Researcher: The target is a cytotoxin from the Parcubacteria group, possibly just one domain: MHLVVRTDDFKRALTRLPSRIRELCDRQLAILESDWRDPRLHTKKLRLRDEIYSFRITSSYRAQFYFSVENRIIVFDVDHRKDAYRKRRR

The starting nanobody, numbered sequentially along its chain, is: QVQLQESGGGLVQAGGSLRLSCAASGNILSRNTVGWYRQAPGKEREFVASILGERLTHYADSVKGRFTISRDNAKNTVYLQMNSLKPEDTAVYYCAVLIISSDEEPTPTTYWGQGTQVTVSS

Predicted starting complex, target first:
């Protein structure tokens, strides 16, 4: 069990999402806090990013996190899969 | 075995600045989450700041806008720049690194430095 911490960047990204996605995000964050390996999260380590993980909100939205000391999980971004490619290119 | 060495602590007047350093051998600071924590006498250790990579930073509310965590990969060193210091910032400051050891059963292990004293006089 980890303490999930939301960064200011994550909170800002969350405000730009539809309200339904924000509600689902809250549910997925509760699961993440209980067990980051829960199958409903489809957690994966990002190959090109050092020690960054992603997990599923919906089929179209994923959030990103990294582990921190004292059993913390730092959630720093959430985005649509299509838009994430455009951000990386810029 | 992981060894971390803090430096840069000292006595400073309120409103002043200090820069703490956390050094280690190898690339462990550049590839892993590094955090700064502090403990004042009679209090529990509290989170100050963390960094992963170049720009994934997070700060405690009490230090936002005054402290900046950064790193220099060429020197394998993480810094904590502390500005606008207040007497309530007086504490021993520790750096810590989180290392995840296993591909199949990741087991996070935290390694702590020995600490460096920061004293802010009024």

Where does it sit?

Modeller: Mainly along the target's strand from Tyr66 to Val69, with CDR2 reaching target Ile74 and Phe76, and CDR3 reaching target Trp36 and Arg37. The structures are computed, and every effect on binding is a prediction from them, not a measurement.

Researcher: The first step changes the nanobody's arginine 55 to tryptophan and leucine 98 to tyrosine. Arg55 in CDR2 has no lasting contact; Leu98 in CDR3 rests against target Phe67 and Ser68.

Modeller: Predicted binding is reduced, and the complex cannot be placed reliably. Tyrosine may crowd the strand, though either change could be responsible. The starting design remains the parent sequence.

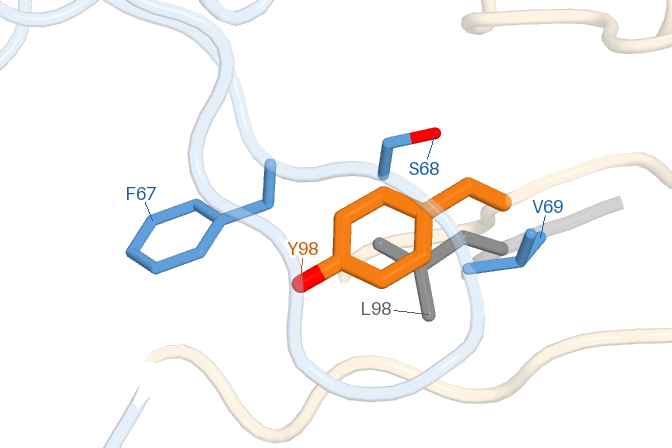
Leucine 98 to tyrosine near target Phe67, Ser68 and Val69, with the old side chain gray, the new orange and the target blue. In every panel, a dashed line is a polar contact in that particular model; a bond that most other predictions lack is treated as absent in the text.

Researcher: What about serine 50 to arginine with proline 106 to leucine? Ser50 in CDR2 grazes target Tyr66 and Ser68; Pro106 in CDR3 meets target Trp36 and Arg37.

Modeller: The pair is predicted to diminish binding and is dropped. No dependable arrangement emerges; perhaps arginine is too long for that space.

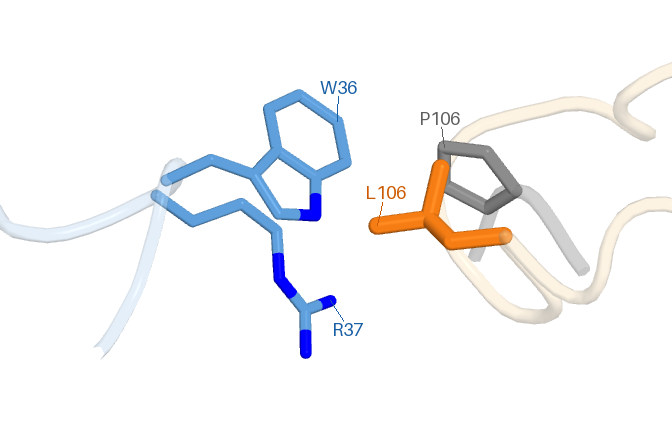
Proline 106 to leucine beside target Trp36 and Arg37.

Researcher: In CDR3, proline 108 to methionine and threonine 110 to serine? Pro108 has no regular partner, and Thr110 touches target Val69.

Modeller: A large predicted gain, and both enter the parent sequence. Met108 lies against target Trp36 and Phe67, while Ser110 only brushes the target. A flexible, nonpolar side chain plausibly covers aromatic surface that proline cannot reach.

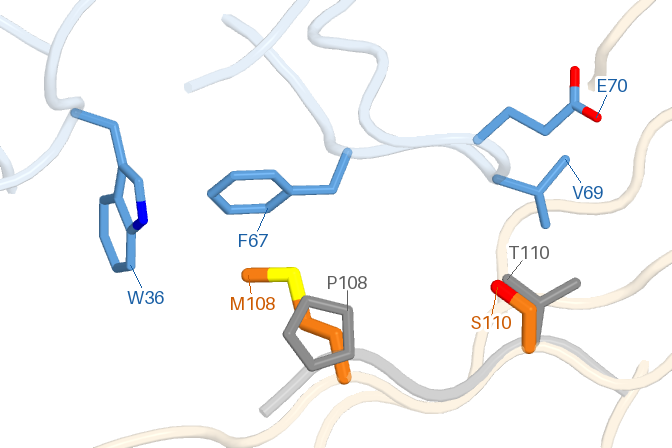
Proline 108 to methionine and threonine 110 to serine, with target Trp36, Phe67 and Val69.

Researcher: Isoleucine 100 to threonine and proline 106 to threonine? These CDR3 residues contact target Phe67 and Trp36, respectively.

Modeller: Predicted binding is essentially unchanged, so neither is kept. Thr100 leaves Phe67, Thr106 retains Trp36, and nanobody Glu105 gains a backbone hydrogen bond to target Arg37. These shifts may offset each other.

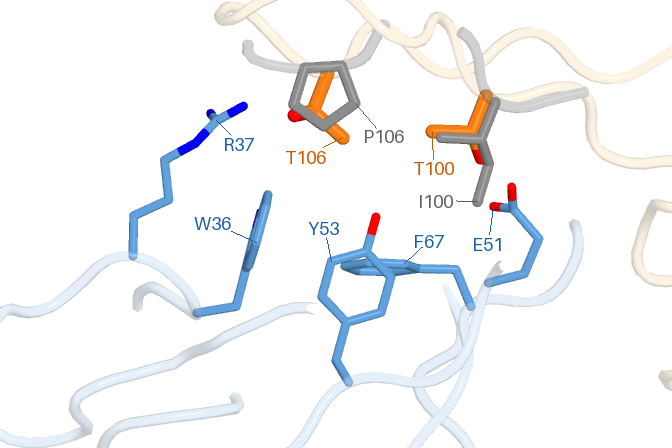
Isoleucine 100 to threonine and proline 106 to threonine, with target Trp36, Arg37 and Phe67.

Researcher: Leucine 56 to tyrosine and isoleucine 100 to leucine? Leu56 in CDR2 nestles among target Ile52, Tyr66 and Phe76; Ile100 touches target Phe67.

Modeller: This version is predicted to bind worse, so the parent sequence stands. Tyr56 keeps the same neighbours, but Leu100 trades Phe67 for target Glu51, probably a poorer partner for a hydrocarbon side chain.

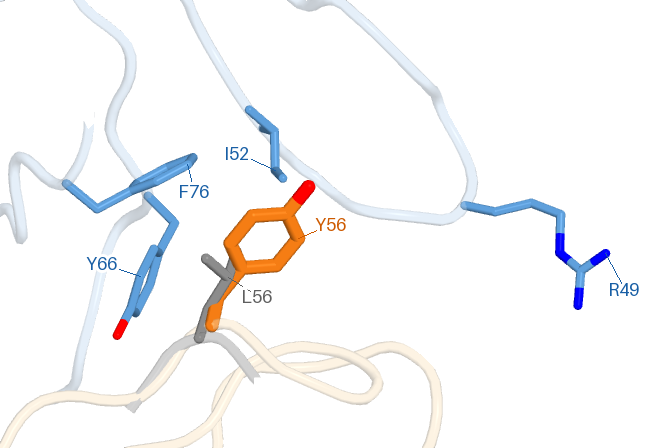
Leucine 56 to tyrosine among target Ile52, Tyr66 and Phe76.

Researcher: Histidine 58 to glutamine and isoleucine 100 to alanine? His58 in CDR2 covers target Val5, Thr7 and Ile74, with Ile100 still against target Phe67.

Modeller: A predicted loss, so both go. Gln58 preserves those contacts, but Ala100 seems too short to reach the target, and nanobody Pro106 leaves target Trp36.

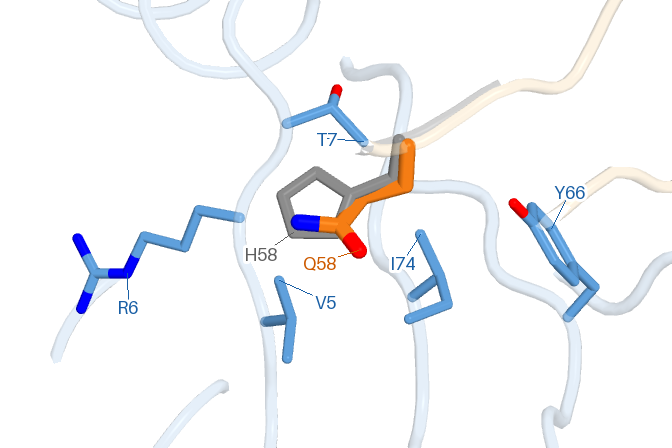
Histidine 58 to glutamine beside target Val5, Thr7 and Ile74.

Researcher: Threonine 33 to histidine and alanine 96 to methionine? Thr33 in CDR1 touches target Tyr66 and Ser68 and hydrogen bonds to the backbone of target Phe67. Ala96 in CDR3 meets target Val69.

Modeller: Predicted binding is sharply reduced, and the pair is discarded. The nanobody's placement becomes uncertain, possibly because larger residues cannot fit so close to the strand.

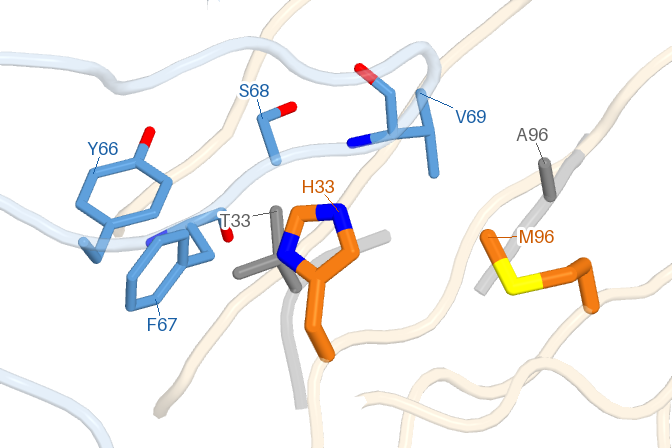
Threonine 33 to histidine and alanine 96 to methionine along target Tyr66 to Val69.

Researcher: Arginine 31 to asparagine and glutamate 105 to tryptophan? Arg31 in CDR1 forms a salt bridge with target Asp50; Glu105 in CDR3 skims target Arg37.

Modeller: Predicted binding stays about level, and the parent sequence stays too. Asn31 loses the bridge and Trp105 finds no stable partner, suggesting that this charge pair contributes little.

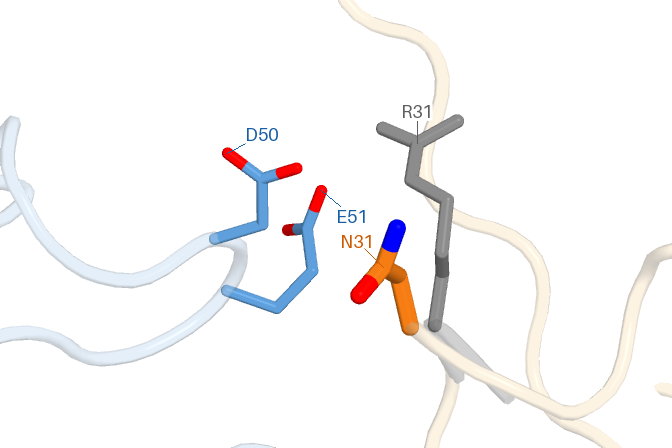
Arginine 31 to asparagine near target Asp50 and Glu51.

Researcher: Alanine 96 to phenylalanine and leucine 98 to valine? Ala96 touches target Val69, and Leu98 target Phe67 and Ser68.

Modeller: They are predicted to diminish binding and are set aside. Phe96 still meets Val69, but Val98 loses Phe67, and the framework's Arg45 loses its salt bridge to target Glu70. The ring may push the surfaces out of register.

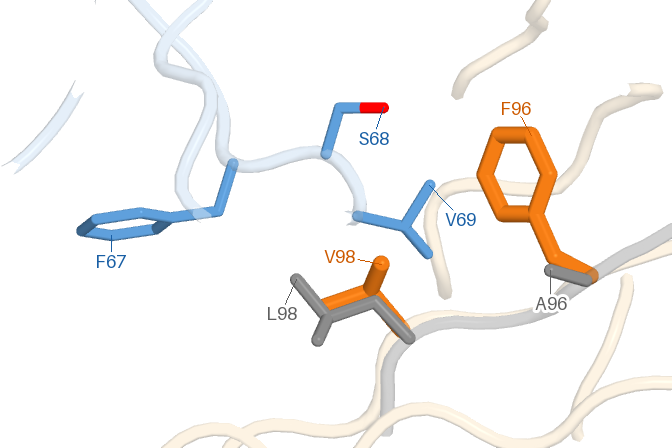
Alanine 96 to phenylalanine and leucine 98 to valine, with target Phe67, Ser68 and Val69.

Researcher: Glutamate 105 to asparagine and proline 106 to threonine? Glu105 grazes target Arg37, and Pro106 leans on target Trp36.

Modeller: Predicted binding is improved, and both are carried forward. Asn105 hydrogen bonds to Arg37 through its backbone; Thr106 also bonds to Arg37 while keeping Trp36. The added bonds may anchor the loop, although Thr106 brings no net gain in its earlier pairing.

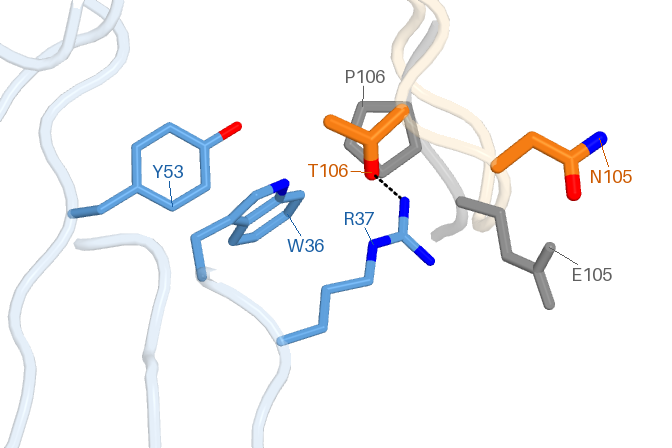
Glutamate 105 to asparagine and proline 106 to threonine beside target Trp36 and Arg37.

Researcher: In CDR2, serine 50 to valine and threonine 57 to isoleucine? Ser50 now hydrogen bonds to target Tyr66, which Thr57 only brushes.

Modeller: The result is a predicted loss and is not adopted. Val50 touches Tyr66 without the bond, Ile57 makes no lasting contact, and nanobody Thr33 loses its hold on the strand. Position 50 may need a hydroxyl.

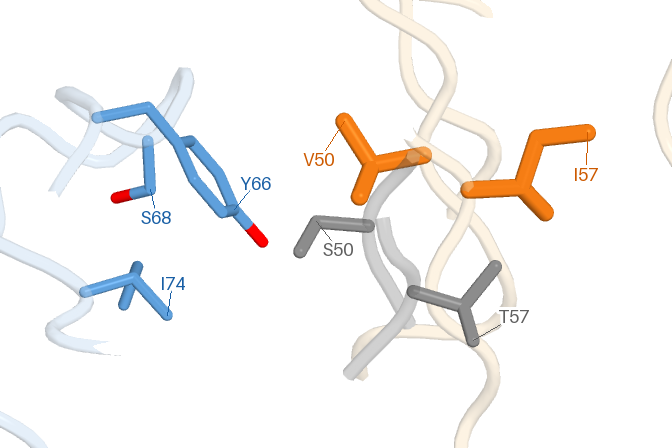
Serine 50 to valine and threonine 57 to isoleucine, with target Tyr66, Ser68 and Ile74.

Researcher: Serine 50 to threonine and asparagine 105 to arginine? Ser50 bonds to target Tyr66, and Asn105's backbone to target Arg37.

Modeller: Together they are predicted to boost binding, giving a new parent sequence. Thr50 contacts target Tyr66 and Ile74 and hydrogen bonds to target Ser68, while Arg105 keeps the backbone bond. Threonine offers both a methyl and a hydroxyl, which seems to suit this partly polar spot.

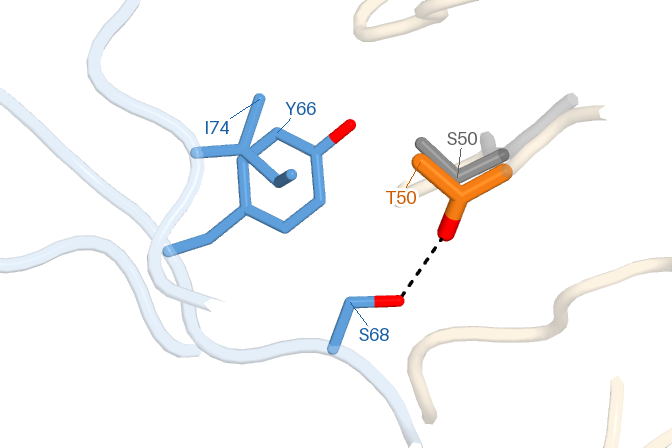
Serine 50 to threonine among target Tyr66, Ser68 and Ile74.

Researcher: Threonine 50 to serine and methionine 108 to proline? Thr50 engages target Tyr66, Ser68 and Ile74; Met108 spans target Trp36 and Phe67.

Modeller: This is predicted to bind far worse and is rejected. Ser50 bonds only to Tyr66, Pro108 falls out of contact, and nanobody Thr106 loses target Trp36 and Arg37. Two anchors appear to weaken at once.

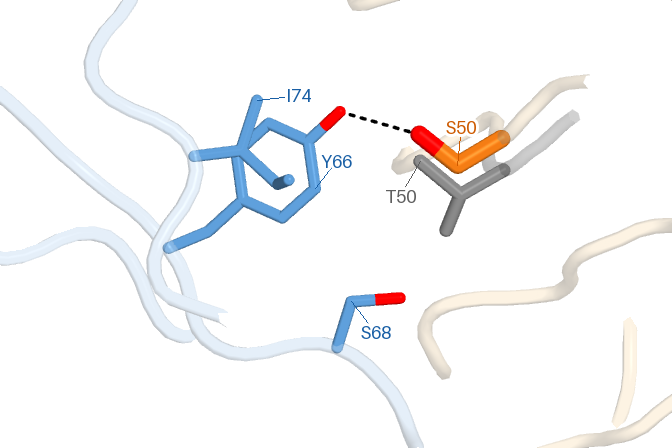
Threonine 50 to serine near target Tyr66, Ser68 and Ile74.

Researcher: Threonine 57 to isoleucine with methionine 108 to proline? Thr57 skims target Thr7 and Tyr66; Met108 covers target Trp36 and Phe67.

Modeller: A large predicted loss, leaving the parent sequence intact. Ile57 stays marginal, Pro108 has no partner, and nanobody Arg105 and Thr106 lose contacts too. With Thr50 present this time, suspicion falls on removing methionine, though that change is never made alone.

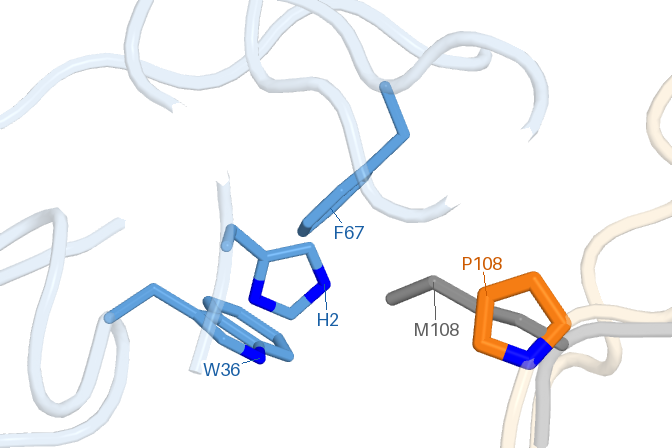
Methionine 108 to proline near target Trp36 and Phe67.

Researcher: Leucine 52 to asparagine and leucine 98 to phenylalanine? Leu52 in CDR2 touches target Asp50, Glu51 and Tyr66; Leu98 touches target Phe67 and Ser68.

Modeller: Predicted binding is greatly reduced, so neither survives. No trustworthy complex forms. Asparagine may sacrifice nonpolar contact, and a ring at 98 may again be too bulky.

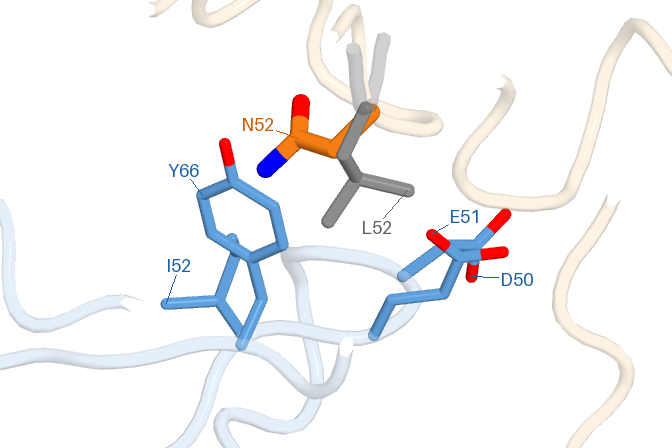
Leucine 52 to asparagine beside target Asp50, Glu51 and Tyr66.

Researcher: Leucine 52 to proline and threonine 106 to proline? Leu52 meets target Asp50, Glu51 and Tyr66; Thr106 touches target Trp36 and bonds to target Arg37.

Modeller: The design is predicted to bind worse and is not retained. Pro52 keeps only Tyr66, Pro106 loses the hydrogen bond, and nanobody Thr33 leaves the strand. Proline's rigidity may distort the loops.

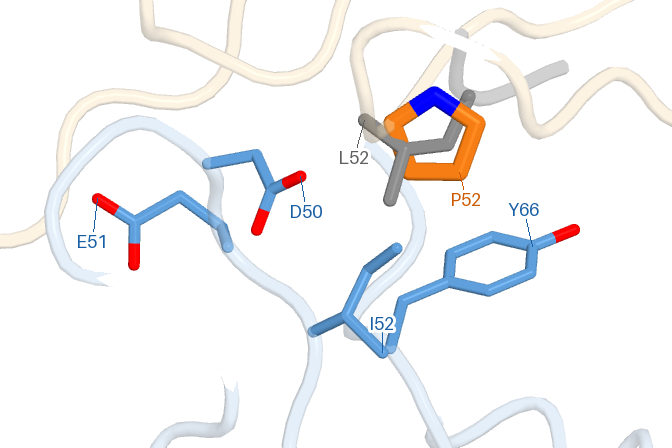
Leucine 52 to proline beside target Asp50, Glu51 and Tyr66.

Researcher: Glutamate 104 to aspartate and arginine 105 to threonine? Both CDR3 residues hydrogen bond to target Arg37 through their backbones.

Modeller: Predicted binding is about the same, and the parent sequence is kept. Both bonds persist, presumably because they depend little on the side chains.

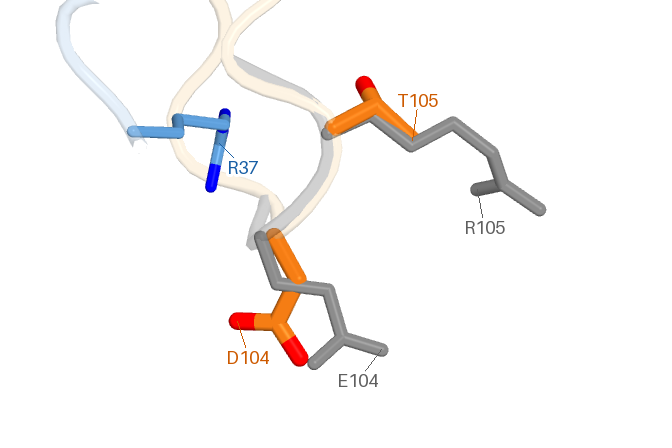
Glutamate 104 to aspartate and arginine 105 to threonine beside target Arg37.

Researcher: Which design comes out best?

Modeller: The one carrying Thr50, Arg105, Thr106, Met108 and Ser110, predicted to bind far better than the start, with a confidently modelled interface: QVQLQESGGGLVQAGGSLRLSCAASGNILSRNTVGWYRQAPGKEREFVATILGERLTHYADSVKGRFTISRDNAKNTVYLQMNSLKPEDTAVYYCAVLIISSDERTTMTSYWGQGTQVTVSS

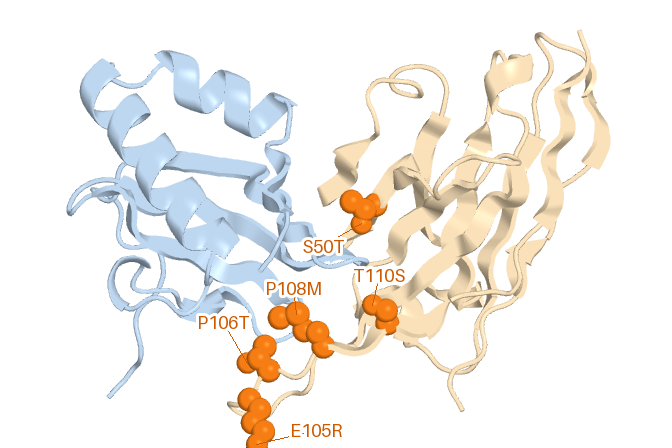
The final complex, with the target pale blue, the nanobody pale orange and side chains differing from the start as orange spheres.

Researcher: What does this target want from a binder?

Modeller: The predictions favor a close fit along its Tyr66 to Val69 strand, using the nanobody's small Thr33 and Ala96, a hydroxyl-bearing Thr50, and aliphatic side chains at 52, 56, 98 and 100. They favor methionine at 108 against target Trp36 and Phe67, and threonine at 106 beside target Arg37, while 105 tolerates varied side chains. Since the changes come in pairs, individual credit is inferred. On that basis, avoid extra bulk at 33, 96 and 98, arginine or valine at 50, asparagine or proline at 52, and proline at 108.